# Shaping a minibinder against ribonuclease P protein subunit p14

The target is ribonuclease P protein subunit p14 from jawed vertebrates, part of the enzyme that trims precursor tRNAs. Its site comprises an exposed strand near the N-terminus and the neighbouring surface. The 83-residue starting binder pairs its fifth strand with that edge and lays a helix and a loop alongside.

Target sequence: MPAPATTYERIVYKNPSEYHYMKVRLEFQDGGVGLNAAQFKQLLISALKELFGEVDAALPLDVLTYEEKTLSAILRICSSGLVKLWSSLTLLGSYKGKNCAFRVIQVSPFLLALSGNSRELVLN

Starting binder: DRRFPEEDARDAELALSAALEIAAARADDGFARILSIGRGDRGRVRVTVAFRRDGRPYALVVDVVERLDEDTVVIDIWTFPLN

A model of the two together, with the target as the first chain:
Amino acid sequence: MPAPATTYERIVYKNPSEYHYMKVRLEFQDGGVGLNAAQFKQLLISALKELFGEVDAALPLDVLTYEEKTLSAILRICSSGLVKLWSSLTLLGSYKGKNCAFRVIQVSPFLLALSGNSRELVLN
Amino acid sequence: DRRFPEEDARDAELALSAALEIAAARADDGFARILSIGRGDRGRVRVTVAFRRDGRPYALVVDVVERLDEDTVVIDIWTFPLN
């Protein structure tokens, strides 16, 4: 039986400022349908595919955080895919037969700017 | 209600990006949750995230050791099970 232990590593991490981040919320007109994280990501991919086709649906799209209670997420997309993602979300109008829309709350090239919702920054 | 000094804000940005990316890559469902963004014992920028792997919850803690340039940091990463 493997005993899970604390692991440690030191790495060099590089993240060029070539991504954009979107804070979004899915809103239903009349009551809603719950979505888990996988269903939420699939909806995003389907929206891209519907508007721009299979090739553009393969754009790197990451759901960095997801909160089921509020159907809210922080997304990461390459900057060249930002307009396509934004357009696809804006034009989505239904899910499983229910009227809904994405609300784009904030767009930024800086992830930290979007992290101030239910998780607080703490300076010691 | 407190903010990082401006010179530390980029460190926090890179640390958060690293923590979420690394944790999500290890997670069963491909997602991680932010637990905290702050400072560690020696004033280093510290980001803590949670993820699940093999049905078990883990924390992943990133400390910024040094920023090499605008886009690059040396980080310490600690991963441990939560119970």
């Amino acid at each position: 039986m493997p005993a899970p232990a604390t692991t440690y590593e030191r790495i060099v991490y590089k993240n060029p400022s070539e991504y954009h981040y979107m804070k979004v919320r899915l809103e239903f007109q009349d009551g809603g349908v719950g979505l888990n994280a996988a269903q939420f990501k699939q909806l995003l991919i389907s929206a891209l595919k519907e508007l721009f086709g299979e090739v553009d649906a393969a754009l790197p799209l990451d759901v960095l955080t997801y909160e089921e209670k509020t159907l809210s997420a922080i997304l990461r997309i390459c900057s060249s895919g930002l307009v396509k993602l934004w357009s696809s979300l804006t034009l989505l109008g239904s899910y499983k037969g229910k009227n809904c829309a994405f609300r784009v709350i904030q767009v930024s090239p800086f992830l930290l700017a979007l992290s101030g919702n239910s998780r607080e920054l703490v300076l010691n | 209600d407190r903010r990082f000094p401006e010179e530390d804000a980029r460190d926090a940005e890179l640390a958060l990006s690293a923590a979420l990316e690394i944790a999500a890559a290890r997670a069963d469902d491909g997602f991680a949750r932010i637990l905290s963004i702050g400072r560690g014992d020696r004033g280093r920028v510290r980001v803590t995230v949670a993820f699940r792997r093999d049905g078990r919850p883990y924390a992943l803690v990133v400390d910024v050791v040094e920023r090499l340039d605008e886009d690059t940091v040396v980080i310490d990463i600690w991963t441990f099970p939560l119970n």

All structures and effects described here are computed predictions, not measurements. Each round makes an edit to the working design, the best binder so far.

## The binder's loop and helix

Round 1 makes F31K in the binder's loop, where phenylalanine rests on target Ala37 and Val63. The variant is expected to bind on par with the working design, which stays. The pose shifts and lysine meets target Gly116, while new hydrophobic contacts elsewhere may offset those lost.

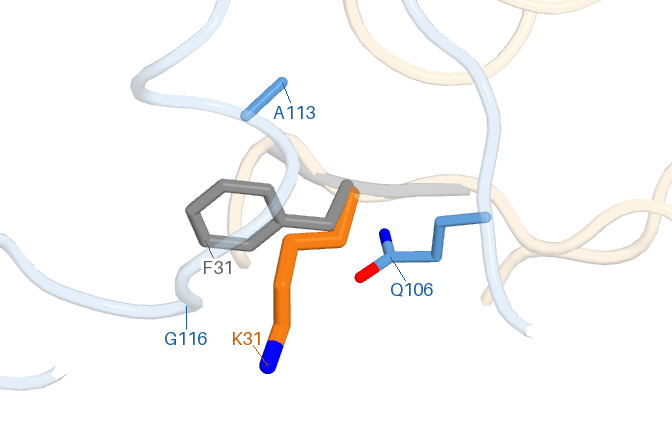
F31K near target Gln106, Ala113 and Gly116, with the old side chain gray, the new one orange and target residues blue. Only one of the repeated predictions is pictured each time, with dashes for its possible hydrogen bonds; the text counts only contacts that most of the models share.

Round 2 tries L16M at a helix leucine that touches target Leu111. The predicted binding outlook is neutral, and leucine stays. In a shifted pose, methionine finds target Val83, apparently trading one hydrophobic contact for another.

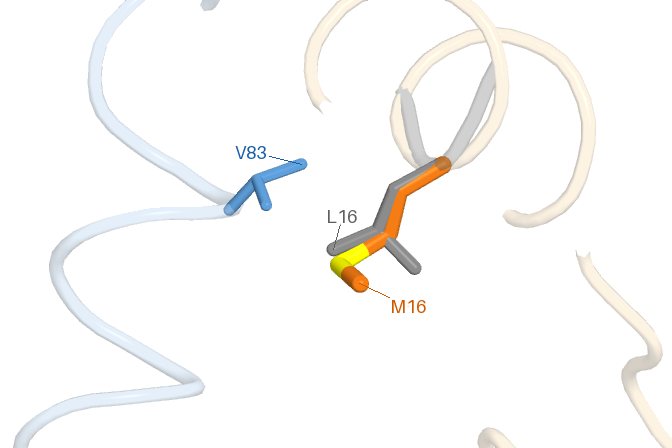
L16M beside target Val83.

In round 3, A12G removes a helix methyl group that lies against target Leu112. The edit appears neutral in the prediction and is set aside. The binder moves and glycine only grazes Leu112, suggesting that the methyl contributes little.

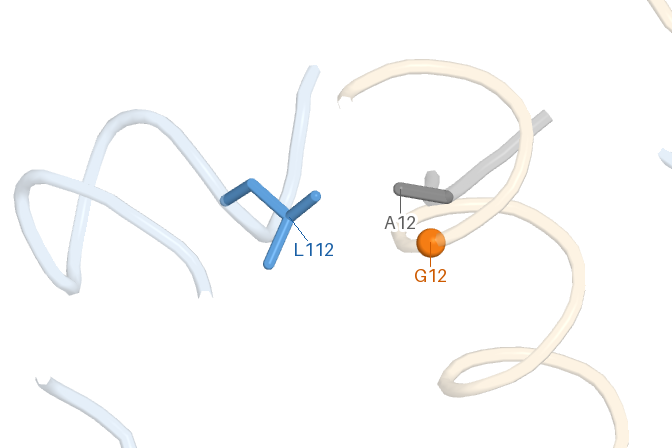
A12G beside target Leu112.

## The paired strand and its surroundings

Round 4 makes T72N in the fifth strand, where threonine just brushes target Val12, Tyr13 and Lys14. For predicted binding, the edit is neutral and is not kept. Asparagine settles against target Lys14, but binder Arg10 loses its hydrogen bond to the backbone of target Asn15, perhaps cancelling any gain.

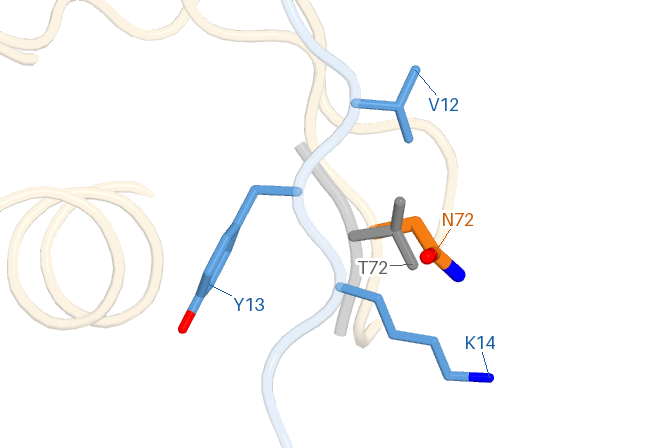
T72N with target Val12, Tyr13 and Lys14.

Round 5 tries I77R on the same strand. The isoleucine shares a backbone hydrogen bond with target Glu9 and leans on both Glu9 and Ile11. The binder's modelled hold loosens, so isoleucine stays. No reliable pose emerges to explain why, though a long, charged side chain plausibly suits the hydrophobic Ile11 poorly.

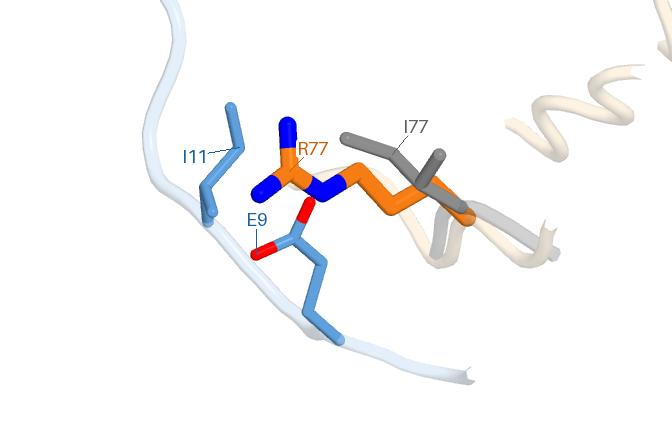
I77R overlaid on the earlier pose, with target Glu9 and Ile11.

Round 6 shortens that same isoleucine with I77V. This variant is predicted to bind about as well as the working design and is not adopted. Valine keeps the backbone bond to target Glu9 and the contact with Ile11, so a smaller branched hydrophobe seems sufficient.

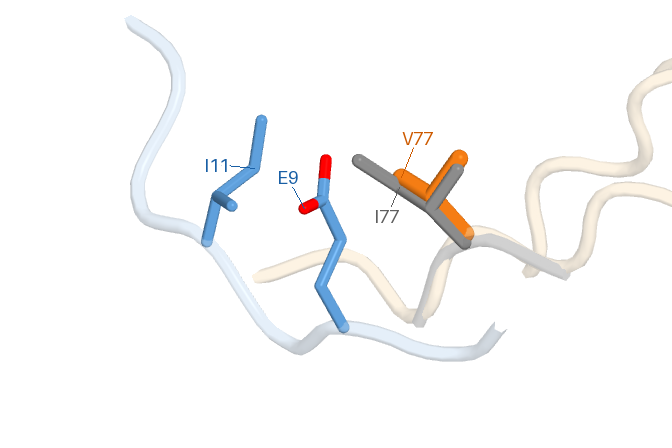
I77V with target Glu9 and Ile11.

Round 7 makes I34T in the first strand, where isoleucine touches target Thr65 and hydrogen-bonds through its backbone to target Arg119. The computed binding outlook is neutral, leaving the working design as it is. The pose shifts and threonine finds no lasting partner, so those contacts seem dispensable.

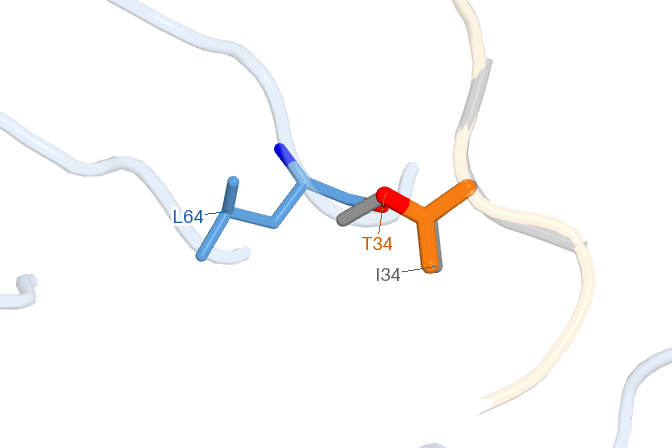
I34T near target Leu64.

In round 8, I75V trims a fifth-strand residue that pairs with the backbone of target Ile11 and rests on Ile11 and Tyr13. Computed binding appears unaffected, and the edit is left behind. Valine gives up Tyr13 but retains the pairing and packing with Ile11, which probably matter more.

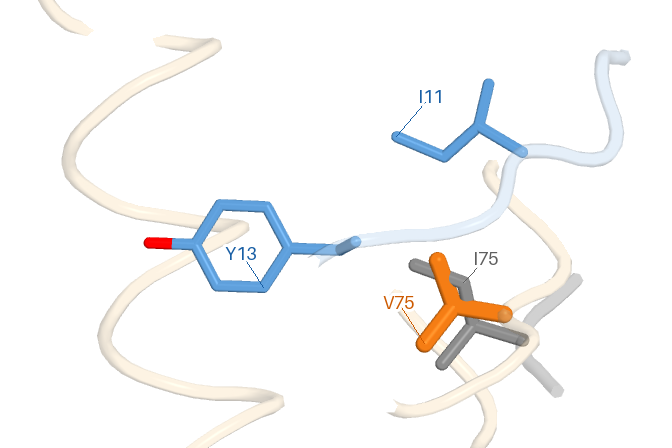
I75V with target Ile11 and Tyr13.

Round 9 tries I34P, again replacing the isoleucine beside target Thr65 and Arg119. As far as predicted binding goes, it is neutral and is not kept. Proline, which lacks a backbone NH, makes no stable contact. The binder repositions, bringing its Leu20 onto target Val107 and its Phe31 onto target Gln106 and Ala113, which may compensate.

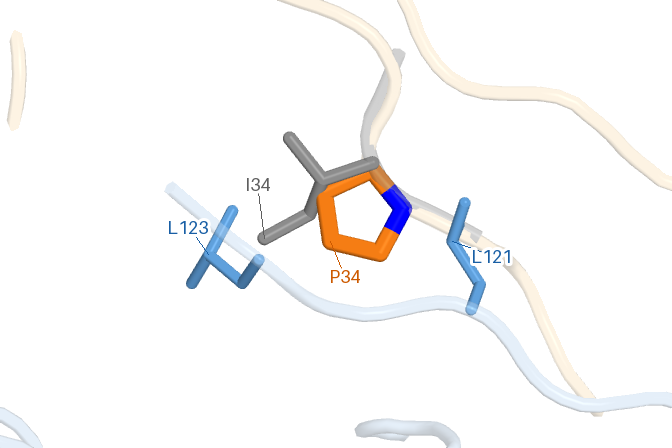
I34P near target Leu121 and Leu123.

Round 10 makes R10K in the binder's helix, where arginine hydrogen-bonds to target Ser17 and the backbone of target Asn15. The modelled hold is essentially unchanged, and arginine stays. Lysine keeps the charge but not the bonds, suggesting that they add little.

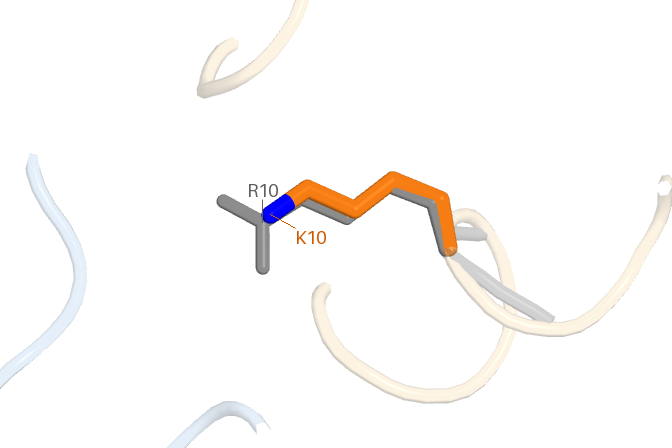
R10K, with no target residue close enough to draw.

Round 11 tries I34V, a more conservative replacement next to target Thr65 and Arg119. Binding is expected to match the working design, which again stays. The pose shifts and valine, like threonine and proline, has no persistent contact. Position 34 seems tolerant in this design.

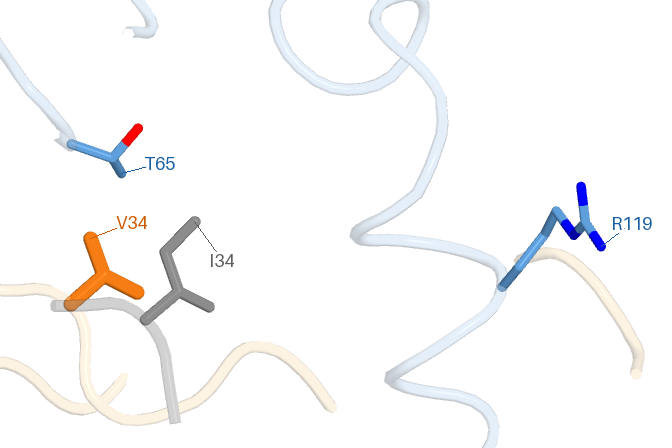
I34V with target Thr65 and Arg119.

## The loop and the helix face

Round 12 makes F31V, replacing the loop's aromatic ring on target Ala37 and Val63. The predicted binding outlook is strongly positive, and the edit joins the working design. Valine keeps both partners and adds target Tyr66. Binder Ala32 gains a backbone hydrogen bond with target Leu64, and binder Leu20 reaches target Leu111. A compact hydrophobe may let the backbones approach in a way that neither phenylalanine nor lysine allows.

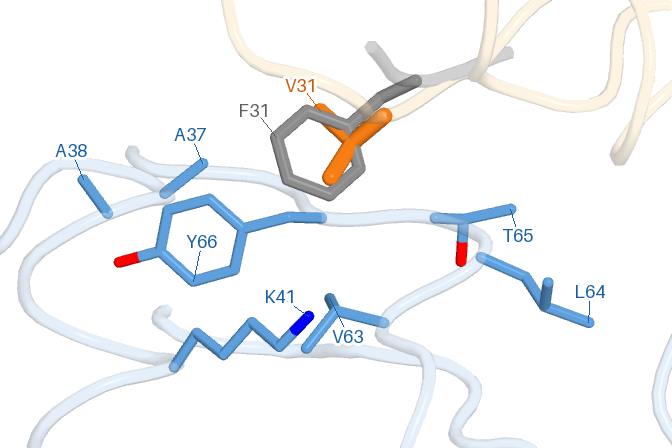
F31V among target residues including Ala37, Val63, Leu64 and Tyr66.

In round 13, E13D shortens a helix glutamate that touches target Phe110 and Leu111 and hydrogen-bonds to the backbone of Leu111 and Leu112. The edit appears to boost predicted binding and is carried forward. Aspartate preserves those bonds while lying against Phe110 and Leu112. The shorter acid may give up less flexibility to make the same bonds.

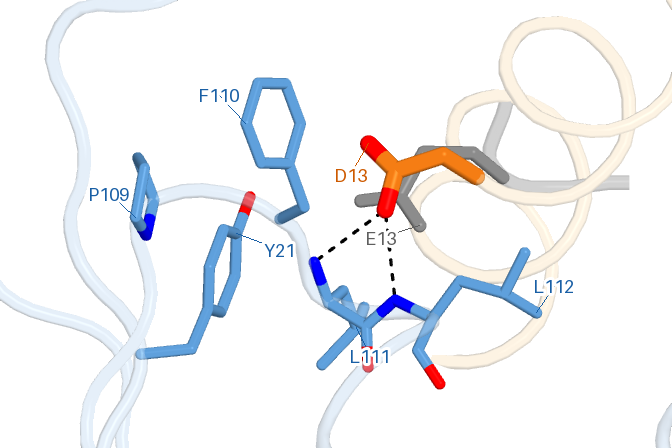
E13D among target residues including Phe110, Leu111 and Leu112.

Round 14 tries A18R at a helix alanine that sits against target Tyr13. For modelled binding, this is highly detrimental, and alanine stays. Arginine still touches Tyr13, but binder Ser17 loses its hydrogen bonds to target Tyr13 and Asn15, along with its packing on Tyr13. The added bulk probably disturbs the helix's fit more than new contacts elsewhere can repay.

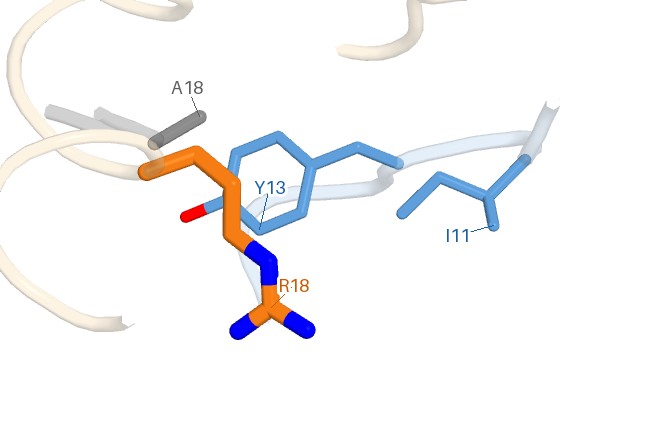
A18R with target Ile11 and Tyr13.

Round 15 makes S17P, removing the helix serine that rests on target Tyr13 and hydrogen-bonds to it and to Asn15. The predicted hold tightens, and the edit enters the working design. In a shifted pose, proline lies against target Ser79 and Leu82. Binder Leu16 gains target Leu82 and Val83, and binder Leu20 gains target His20, while binder Asp13 leaves target Phe110 and Leu111. Proline often strains a helix, but here the new nonpolar packing seems to outweigh that risk and the lost bonds.

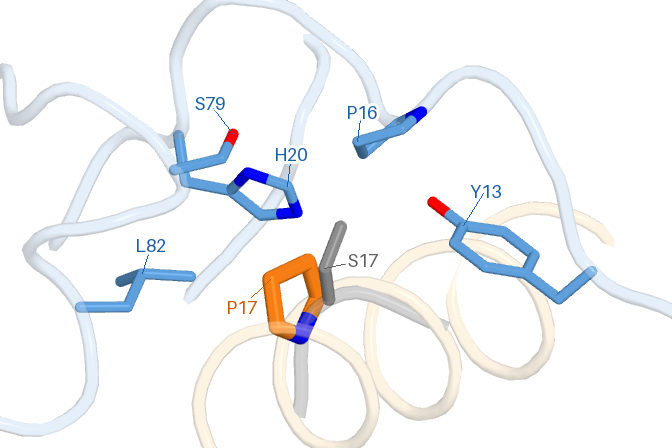
S17P with target Tyr13, Pro16, His20, Ser79 and Leu82.

## The binder's third strand

Round 16 tries R46Y at an arginine with no consistent target contact. The variant is predicted to show weaker binding than the working design, so arginine stays. Tyrosine finds no partner either, and the contacts do not explain the decline.

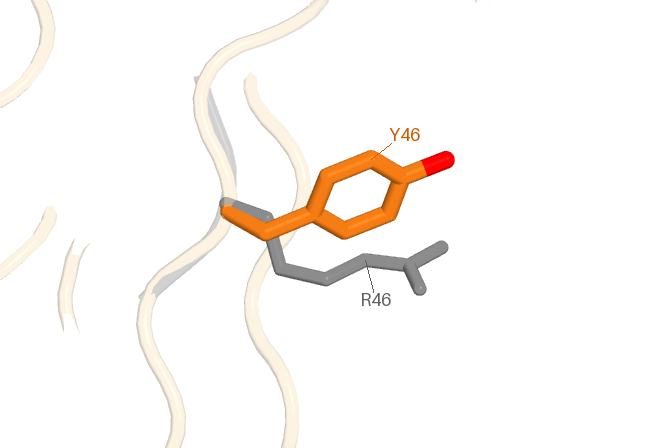
R46Y, with no target residue close enough to draw.

## The whole interface

The best design carries F31V, E13D and S17P, and its predicted binding is far better than the starting binder's.

Final binder: DRRFPEEDARDADLALPAALEIAAARADDGVARILSIGRGDRGRVRVTVAFRRDGRPYALVVDVVERLDEDTVVIDIWTFPLN

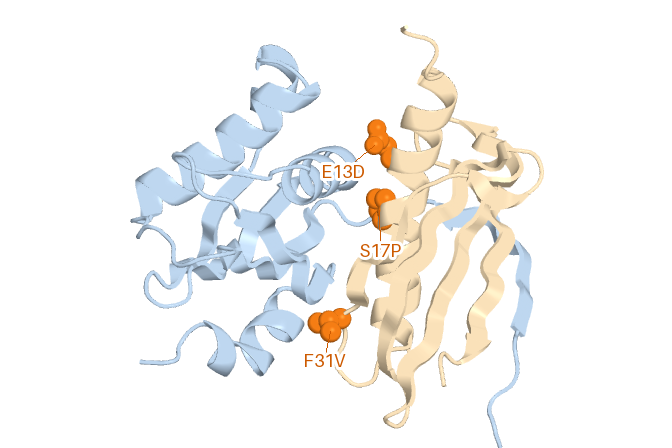
The final complex, with the target pale blue, the binder pale orange and the changed side chains as orange spheres.

The predictions favor a binder whose strand residues 73, 75, 77 and 79 pair with the backbone of target Tyr13, Ile11, Glu9 and Thr7. Positions 75 and 77 suit branched hydrophobes against target Ile11, with isoleucine and valine doing similarly well.

On the binder's helix, they favor a small residue at 18 against target Tyr13, and nonpolar Leu16, Pro17 and Leu20 against target Leu82, Val83 and Val107. Binder Glu21, never edited, hydrogen-bonds to target Tyr13 and Ser17. Aspartate is preferred to glutamate at binder position 13, though that comparison precedes the change of pose.

In the loop, they favor compact, hydrophobic valine at 31. It ends up against target Gln106, Ser108 and Ala113, while binder Ala32 pairs with the backbone of target Val107. The choices to avoid in the binder are arginine at 18 or 77 and, for reasons unclear, tyrosine at 46.